# Changing a minibinder against a PqqD family chaperone

The target is the HPr-rel-A system PqqD family peptide chaperone from Aliidongia.

Target sequence: MGEKPLLRLESPDRFSWRHWDGEFVFFDELSGETRLLHGWAGAVFELIAERQPIDMERLTNELAAAANLPLDDDLRMAVREAVDTLKSFVLIGDAAE

Starting binder sequence: SRAARRRRRAELWRLLRREIARLALAGGGVRHFVPLREPPPLGSAVYTVPPAKSPPFREILRELAELADPDDEETALVRRLRQ

In silico complex, binder last:
Amino acid sequence: MGEKPLLRLESPDRFSWRHWDGEFVFFDELSGETRLLHGWAGAVFELIAERQPIDMERLTNELAAAANLPLDDDLRMAVREAVDTLKSFVLIGDAAE
Amino acid sequence: SRAARRRRRAELWRLLRREIARLALAGGGVRHFVPLREPPPLGSAVYTVPPAKSPPFREILRELAELADPDDEETALVRRLRQ
Repeated sequence: MGEKPLLRLESPDRFSWRHWDGEFVFFDELSGETRLLHGWAGAVFELIAERQPIDMERLTNELAAAANLPLDDDLRMAVREAVDTLKSFVLIGDAAE
Repeated sequence: SRAARRRRRAELWRLLRREIARLALAGGGVRHFVPLREPPPLGSAVYTVPPAKSPPFREILRELAELADPDDEETALVRRLRQ
């Protein structure tokens, strides 16, 4: 019954960024901080940037296919953790319906 | 040559990413993702560096700025990082 939130990049004017093989360097215009995304965080962010707006189910399916990983509960939990972390840094958010 | 410049720019970006990780580790700005599957670790990290940067960080960016094409998106990010 509940709708699955669609994920998108948050505030594109706030961040300037570039990437290399799944690693991202961000400059946060608001805080002046620099961030480096390494590993899973980078892979998840890259897929969201390419596929937005996208829900958790599609994101997980696409990551499994891209990384040749089994589509299982461990992967679903790992993707949820990555998404929650990216939200905590305000790099991604929920799209308006 | 153009190829030599591209290779040096790529090297400098690798060095900058290494310096970002070093600064974040020293300053406690690292968030690790816990891997949930075998084989461990399929880890991930977010490294955060505050606005005040190290001399090596600033020197790498200075050289990147010298090598960057003025119309390149890379140049825009380099300019922001130097501020």

Every structure and outcome here comes from computation, and none has been measured.

## Step 1

Consider changing the binder's Lys53 to Phe and Glu73 to Arg. Does this raise, lower or preserve predicted binding?

It lowers it sharply. Binder Lys53 only grazes target Gly32 and Thr34, as binder Glu73 does target Arg18, yet the variant cannot be placed reliably. Repulsion between the two arginines is plausible, but neither change is tested alone.

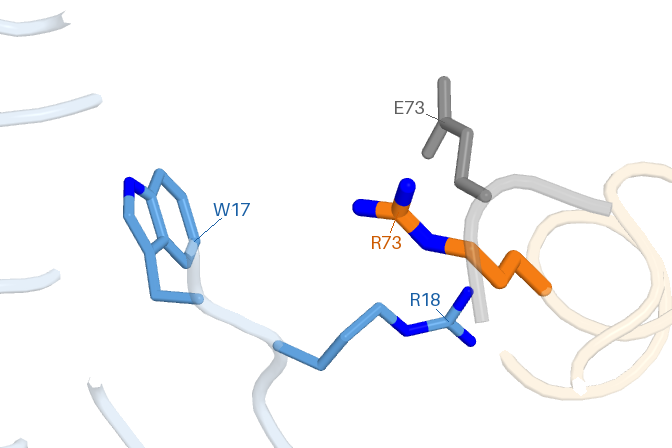
Glu73 to Arg, overlaid on the earlier pose, with the old side chain gray, the new one orange, and target Trp17 and Arg18 blue. Throughout, dashed lines are the polar contacts of just the one model drawn; the text goes by what most predictions agree on, which may be fewer bonds.

## Step 2

Does Ser44 to Ile hurt or help the binder's predicted binding?

It hurts badly. In the binder's second strand, Ser44 hydrogen-bonds to the backbone of target His38, Trp40 and Ala41. Isoleucine has no hydroxyl and instead rests against target Ala41 and Ala82. Its branched bulk probably crowds the site, since binder Phe33 also loses target Ala41.

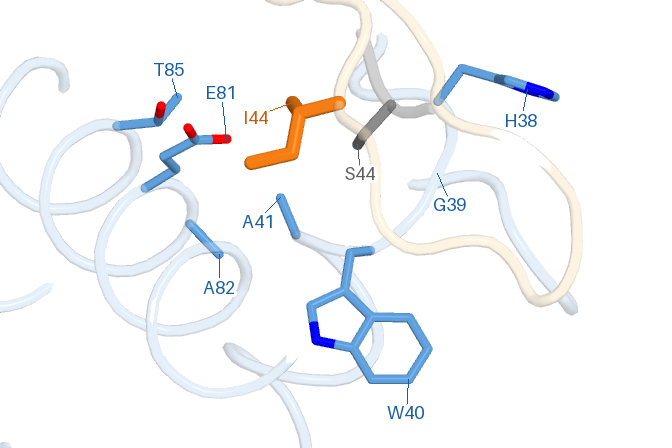
Ser44 to Ile, with target His38, Trp40, Ala41 and Ala82.

## Step 3

Is the Arg31 to Trp variant predicted to outperform the incumbent, the best design so far, at binding?

No, it falls far short. Either side chain reaches from the binder's first strand to target Phe89, but in the variant binder Ser44 loses its hydrogen bond to target His38. The large ring may disturb the fit nearby.

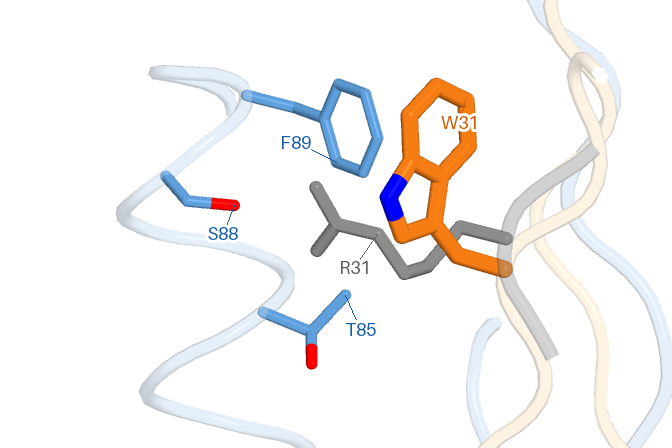
Arg31 to Trp, with target Thr85, Ser88 and Phe89.

## Step 4

Consider Ser44 to Ala with Glu74 to Asp. Is predicted binding raised, lowered or preserved?

It is roughly preserved, and the incumbent stays. Binder Ala44 gives up serine's hydrogen bonds but fits against target Trp40 and Ala41. In the binder's third helix, Asp74 gains a salt bridge to target Arg18, which may offset the loss.

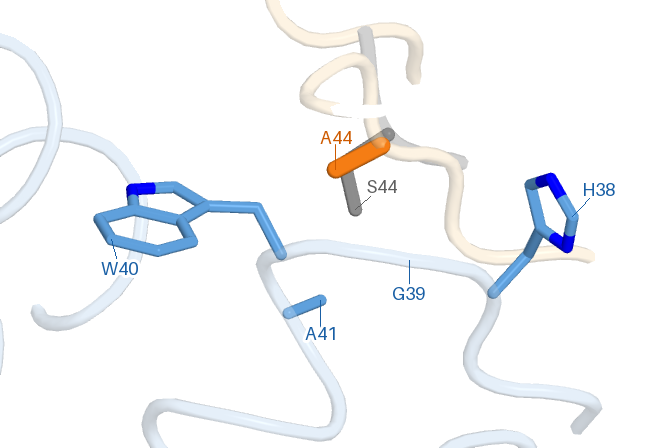
Ser44 to Ala, with target His38, Gly39, Trp40 and Ala41.

## Step 5

Is Arg17 to Glu expected to hurt or help binding?

It hurts greatly. Arg17, in the binder's first helix, lies against target Trp20, Val25 and Leu36 and forms a salt bridge with target Glu23. The variant has no dependable bound arrangement, plausibly because one acid now faces another.

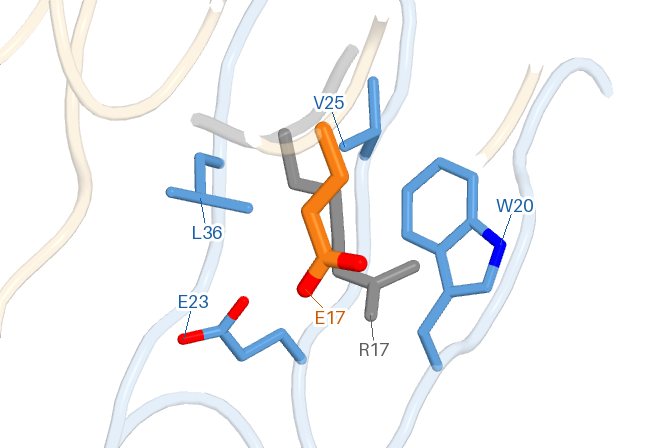
Arg17 to Glu, with target Trp20, Glu23, Val25 and Leu36.

## Step 6

Does the Ala21 to Lys variant outperform the incumbent in modelled binding?

Yes, and it becomes the incumbent. Ala21, in the binder's first helix, scarcely reaches target Leu36. Lysine lays its long chain against that leucine and forms a salt bridge with target Glu23, apparently suiting a site where a hydrophobic patch adjoins an acid.

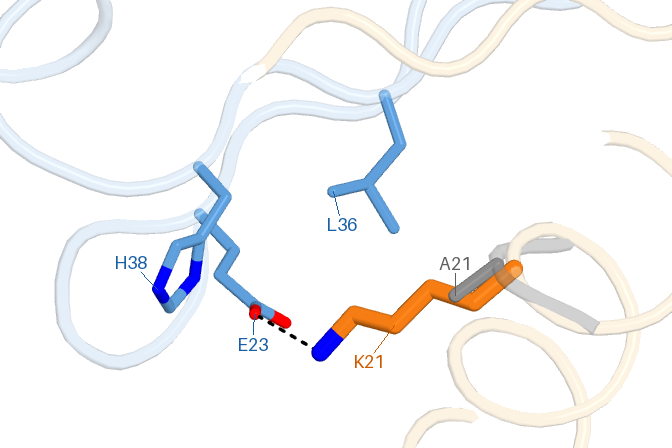
Ala21 to Lys, with target Glu23, Leu36 and His38.

## Step 7

With Lys21 carried forward, does Glu73 to Pro raise, lower or preserve predicted binding?

It lowers it steeply. Neither residue holds a lasting contact with the target, so the effect is probably indirect: proline may distort the binder's third helix. Elsewhere, binder Arg17 loses target Val25 and Leu36, and binder Ile20 loses target Thr34.

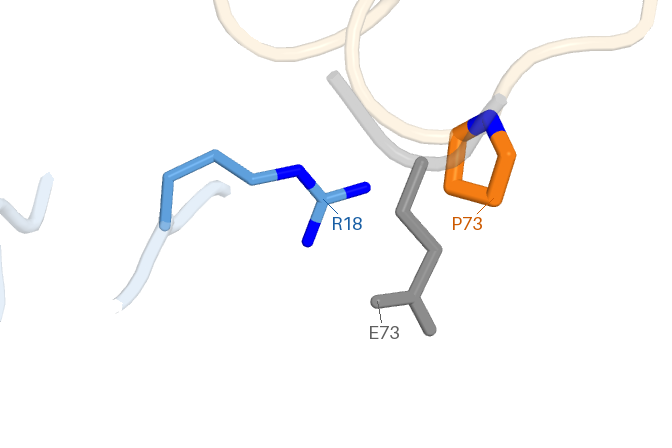
Glu73 to Pro, with target Arg18.

## Step 8

Does Pro50 to Tyr hurt or help computed binding?

It hurts severely. Binder Pro50 brushes target Gly32 and Glu33 from the loop after the second strand, while tyrosine finds no stable partner. The binder's first helix sheds the same contacts as in step 7. Proline's rigidity may help hold this loop in shape.

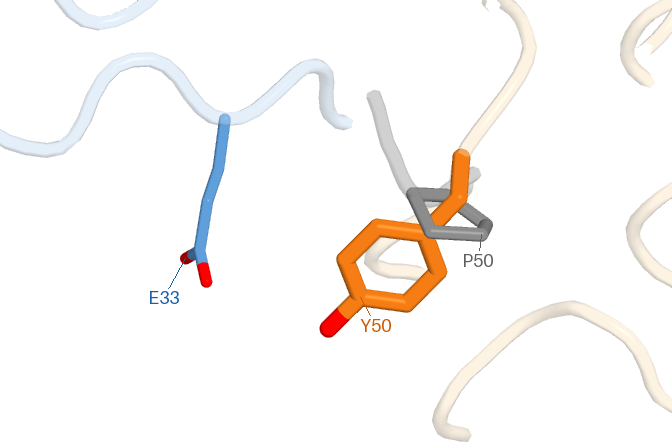
Pro50 to Tyr, with target Glu33 and the old binder overlaid on the new pose.

## Step 9

Is Ser44 to Ala with Glu74 to Asp predicted to outperform the current incumbent at binding?

No, this time the pair underperforms by a wide margin. Binder Ala44 again forfeits the hydrogen bonds. This incumbent's Glu74 already has a salt bridge to target Arg18, however, so aspartate may have nothing to offer in return.

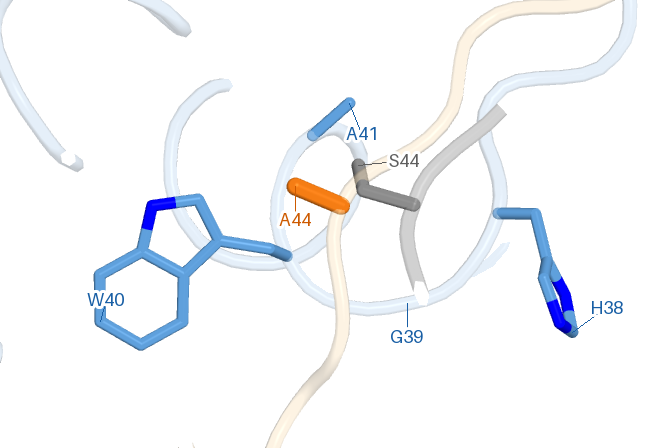
Ser44 to Ala, beside target His38 through Ala41.

## Step 10

Consider Arg17 to Glu with Arg31 to Thr. Does predicted binding rise, fall or hold?

It falls a long way. In the incumbent, Arg17 pairs with target Glu23, while Arg31 touches target Thr85 and Phe89 and hydrogen-bonds to target Ser88. The variant's placement is uncertain. Step 5 makes the charge reversal a suspect, though threonine's share is unknown.

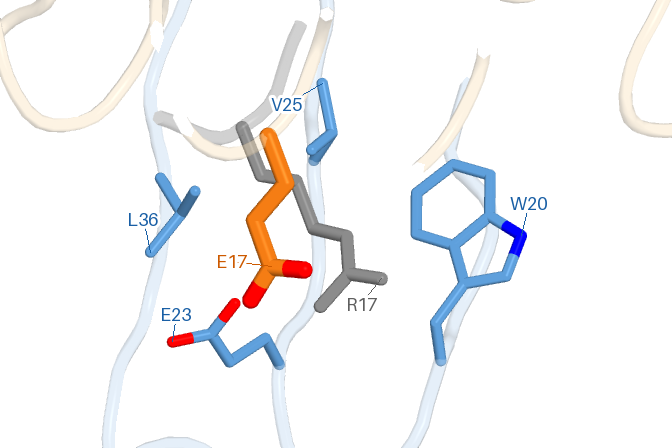
Arg17 to Glu, overlaid on the earlier pose, with target Trp20, Glu23, Val25 and Leu36.

## Step 11

Do Arg31 to Lys and Leu36 to Ile in the binder hurt or help predicted binding?

They hurt greatly. Binder Lys31 keeps arginine's charge but none of its regular contacts. The binder's loop residue Leu36 nestles against target Trp40, Leu75 and Ala78, whereas isoleucine only skims the last. Shape seems to matter, although the blame cannot be divided.

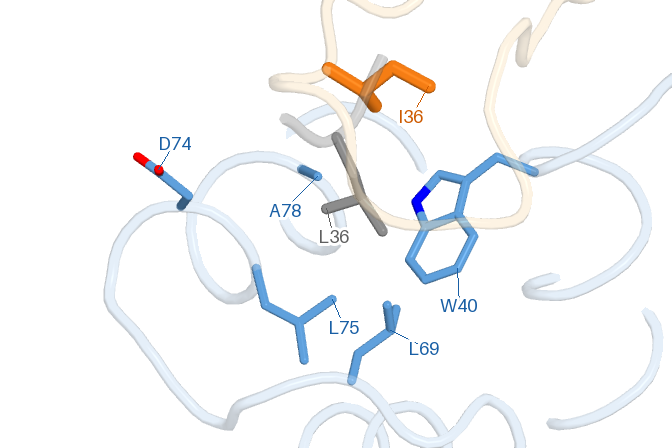
Binder Leu36 to Ile, with target Trp40, Leu69, Leu75 and Ala78.

## Step 12

Does the variant with Phe33 to Gln and Gln83 to Lys outperform the incumbent in predicted binding?

No, they perform about alike, and neither change is kept. Binder Gln33 abandons the ring's contacts with target Ala41, Ala82 and Thr85. At the binder's C-terminus, Lys83 turns a glancing touch into packing against target Phe27 and a salt bridge with target Glu29. These effects may cancel.

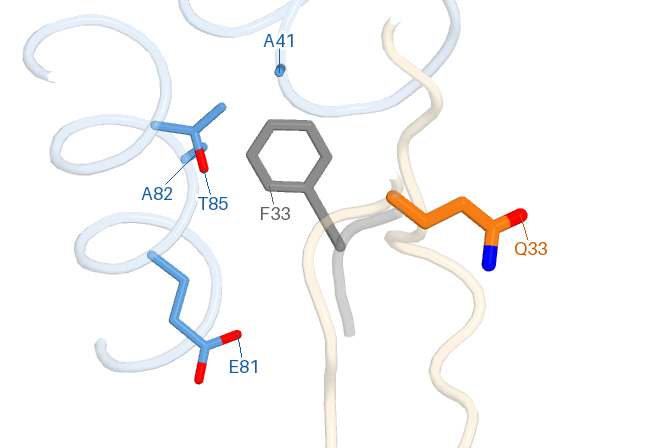
Phe33 to Gln, with target Ala41, Glu81, Ala82 and Thr85.

## Step 13

Consider Arg31 to Lys with Phe33 to His. Does this raise, lower or preserve modelled binding?

It lowers it heavily. Binder Lys31 again fails to engage the target, and the more polar His33 retains only a faint touch on target Thr85. Both changes remove packing against the same target helix, which may explain their joint cost.

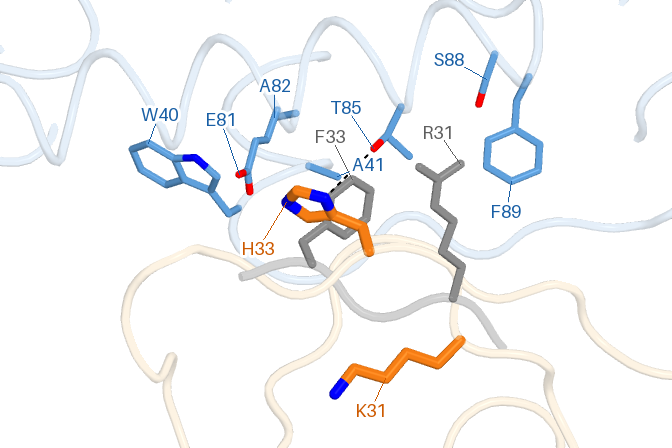
Phe33 to His and Arg31 to Lys, with target Ala41, Ala82, Thr85, Ser88 and Phe89.

## Step 14

Are Arg17 to Met and Arg31 to Thr together expected to hurt or help binding?

They hurt badly, and no trustworthy bound structure emerges. Methionine resembles the hydrophobic stem of binder Arg17 but cannot form a salt bridge with target Glu23. The missing charge may matter, but the second change prevents a firm conclusion.

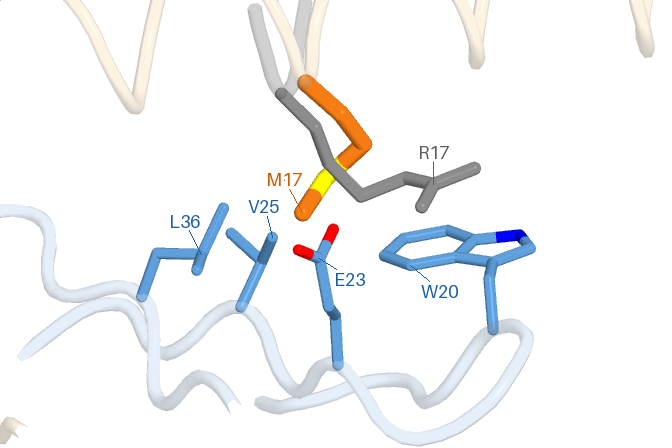
Arg17 to Met, overlaid on the earlier pose, with target Trp20, Glu23, Val25 and Leu36.

## Step 15

Is Arg17 to His with Phe57 to Met predicted to bind better than the incumbent?

No, it does far worse. Binder His17 still meets target Trp20, but offers target Glu23 only a hydrogen bond and misses target Val25 and Leu36. In the binder's second helix, Met57 loses a marginal contact with target Thr34. Histidine may be too short, and methionine could also unsettle the fold.

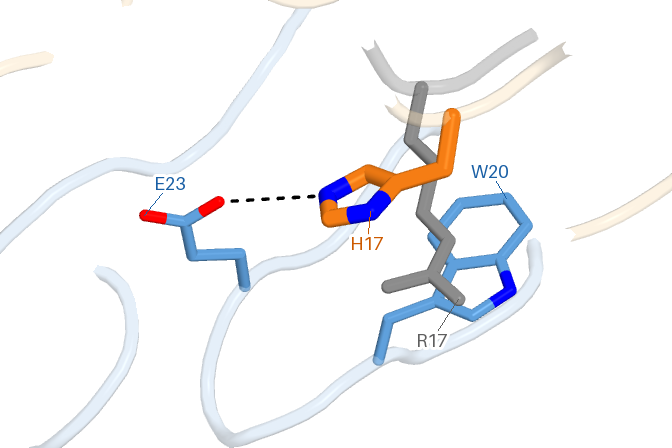
Arg17 to His, with target Trp20 and Glu23 and the old binder overlaid on the new pose.

## Step 16

Consider Arg17 to Glu alone, now with Lys21 in the binder. Is predicted binding raised, lowered or preserved?

It is lowered. Binder Glu17 keeps contact with target Leu36 but puts a negative charge near target Glu23. The setback is smaller than in step 5, perhaps because the neighbouring lysine softens the repulsion.

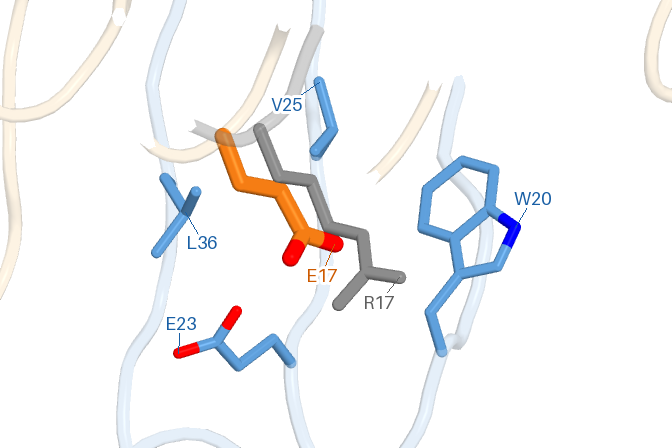
Arg17 to Glu, beside target Trp20, Glu23, Val25 and Leu36.

## Step 17

Does Arg80 to Met hurt or help predicted binding?

It hurts severely. Arg80, in the binder's third helix, leans on target Phe27 and forms a salt bridge with target Glu29. With methionine, the binder has no convincing position on the target, suggesting that hydrophobic contact alone is insufficient here.

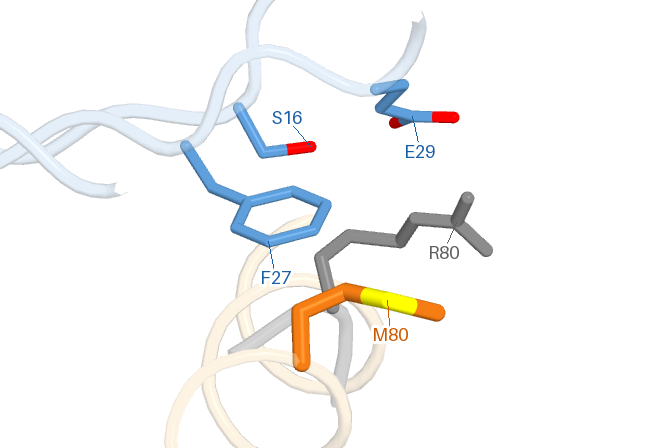
Arg80 to Met, with target Ser16, Phe27 and Glu29.

## Step 18

Does the variant with Arg31 to Thr and Val34 to Pro outperform the incumbent in predicted binding?

Yes, and both changes are kept. Binder Thr31 retains target Phe89 while releasing target Thr85 and Ser88. Where the binder's loop residue Val34 hardly reaches target Glu81, Pro34 sits against it and makes a backbone hydrogen bond to target Trp40.

The binder also shifts: its Phe33 gains target Leu37 and Trp40, and its Glu38 reaches target Leu69. Meanwhile its Leu36 leaves target Ala78, and its Glu74 loses the salt bridge to target Arg18. Proline may set the loop in a favorable shape, but neither change is isolated.

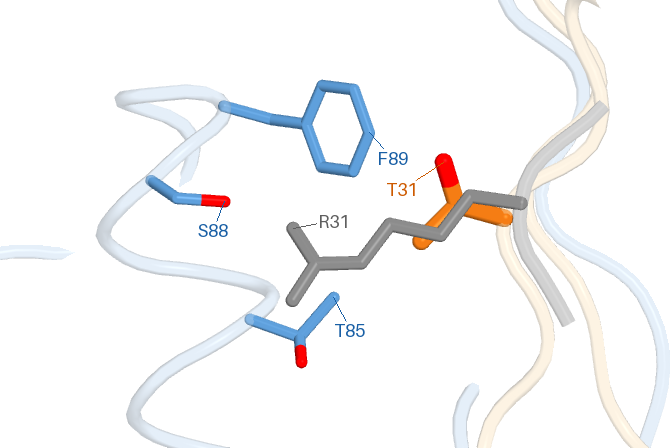
Arg31 to Thr, with target Thr85, Ser88 and Phe89.

## What the target wants from a binder

The best design overall comes from step 18 and carries Ala21 to Lys, Arg31 to Thr and Val34 to Pro. It is predicted to bind far better than the start, with a confidently modelled interface.

Final binder sequence: SRAARRRRRAELWRLLRREIKRLALAGGGVTHFPPLREPPPLGSAVYTVPPAKSPPFREILRELAELADPDDEETALVRRLRQ

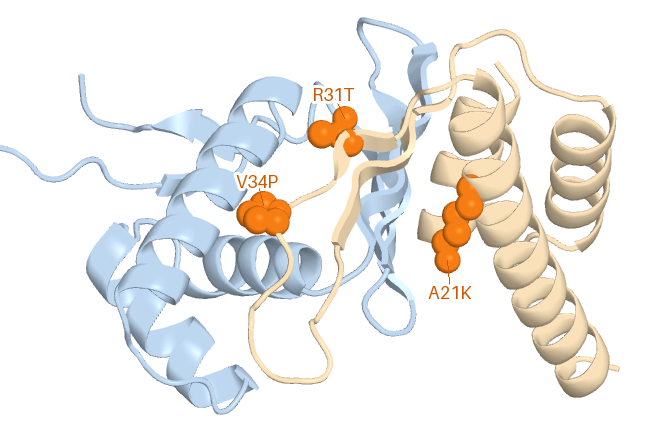
The final complex, with the target pale blue, the binder pale orange and the side chains that differ from the start as orange spheres.

The predictions favor a central binder strand whose Ala45, Tyr47 and Val49 pair with the backbone of target His38, Leu36 and Thr34. A small hydrogen-bonding serine suits binder position 44, and proline is preferred to tyrosine at 50.

On one flank, they favor long, positive side chains that can both pack and pair with acids: binder Arg17 near target Glu23, and binder Arg80 near target Glu29, although the latter contact is seen only in earlier designs. Binder Lys21 also helps, though in the final model it keeps only its packing against target Leu36. Binder Trp13 and Ile20 cover target Trp20 and Val25.

On the other flank, they favor a largely hydrophobic binder loop, with Phe33, Pro34 and Leu36 gathered around target Trp40. Threonine at binder position 31 is favored in combination with Pro34.

The predictions argue against an acid at binder position 17, isoleucine at 44, tryptophan at 31, methionine at 80 and proline within the helix at 73. Both variants with lysine at 31 also fare poorly, so even conservative changes need checking in the design that will carry them.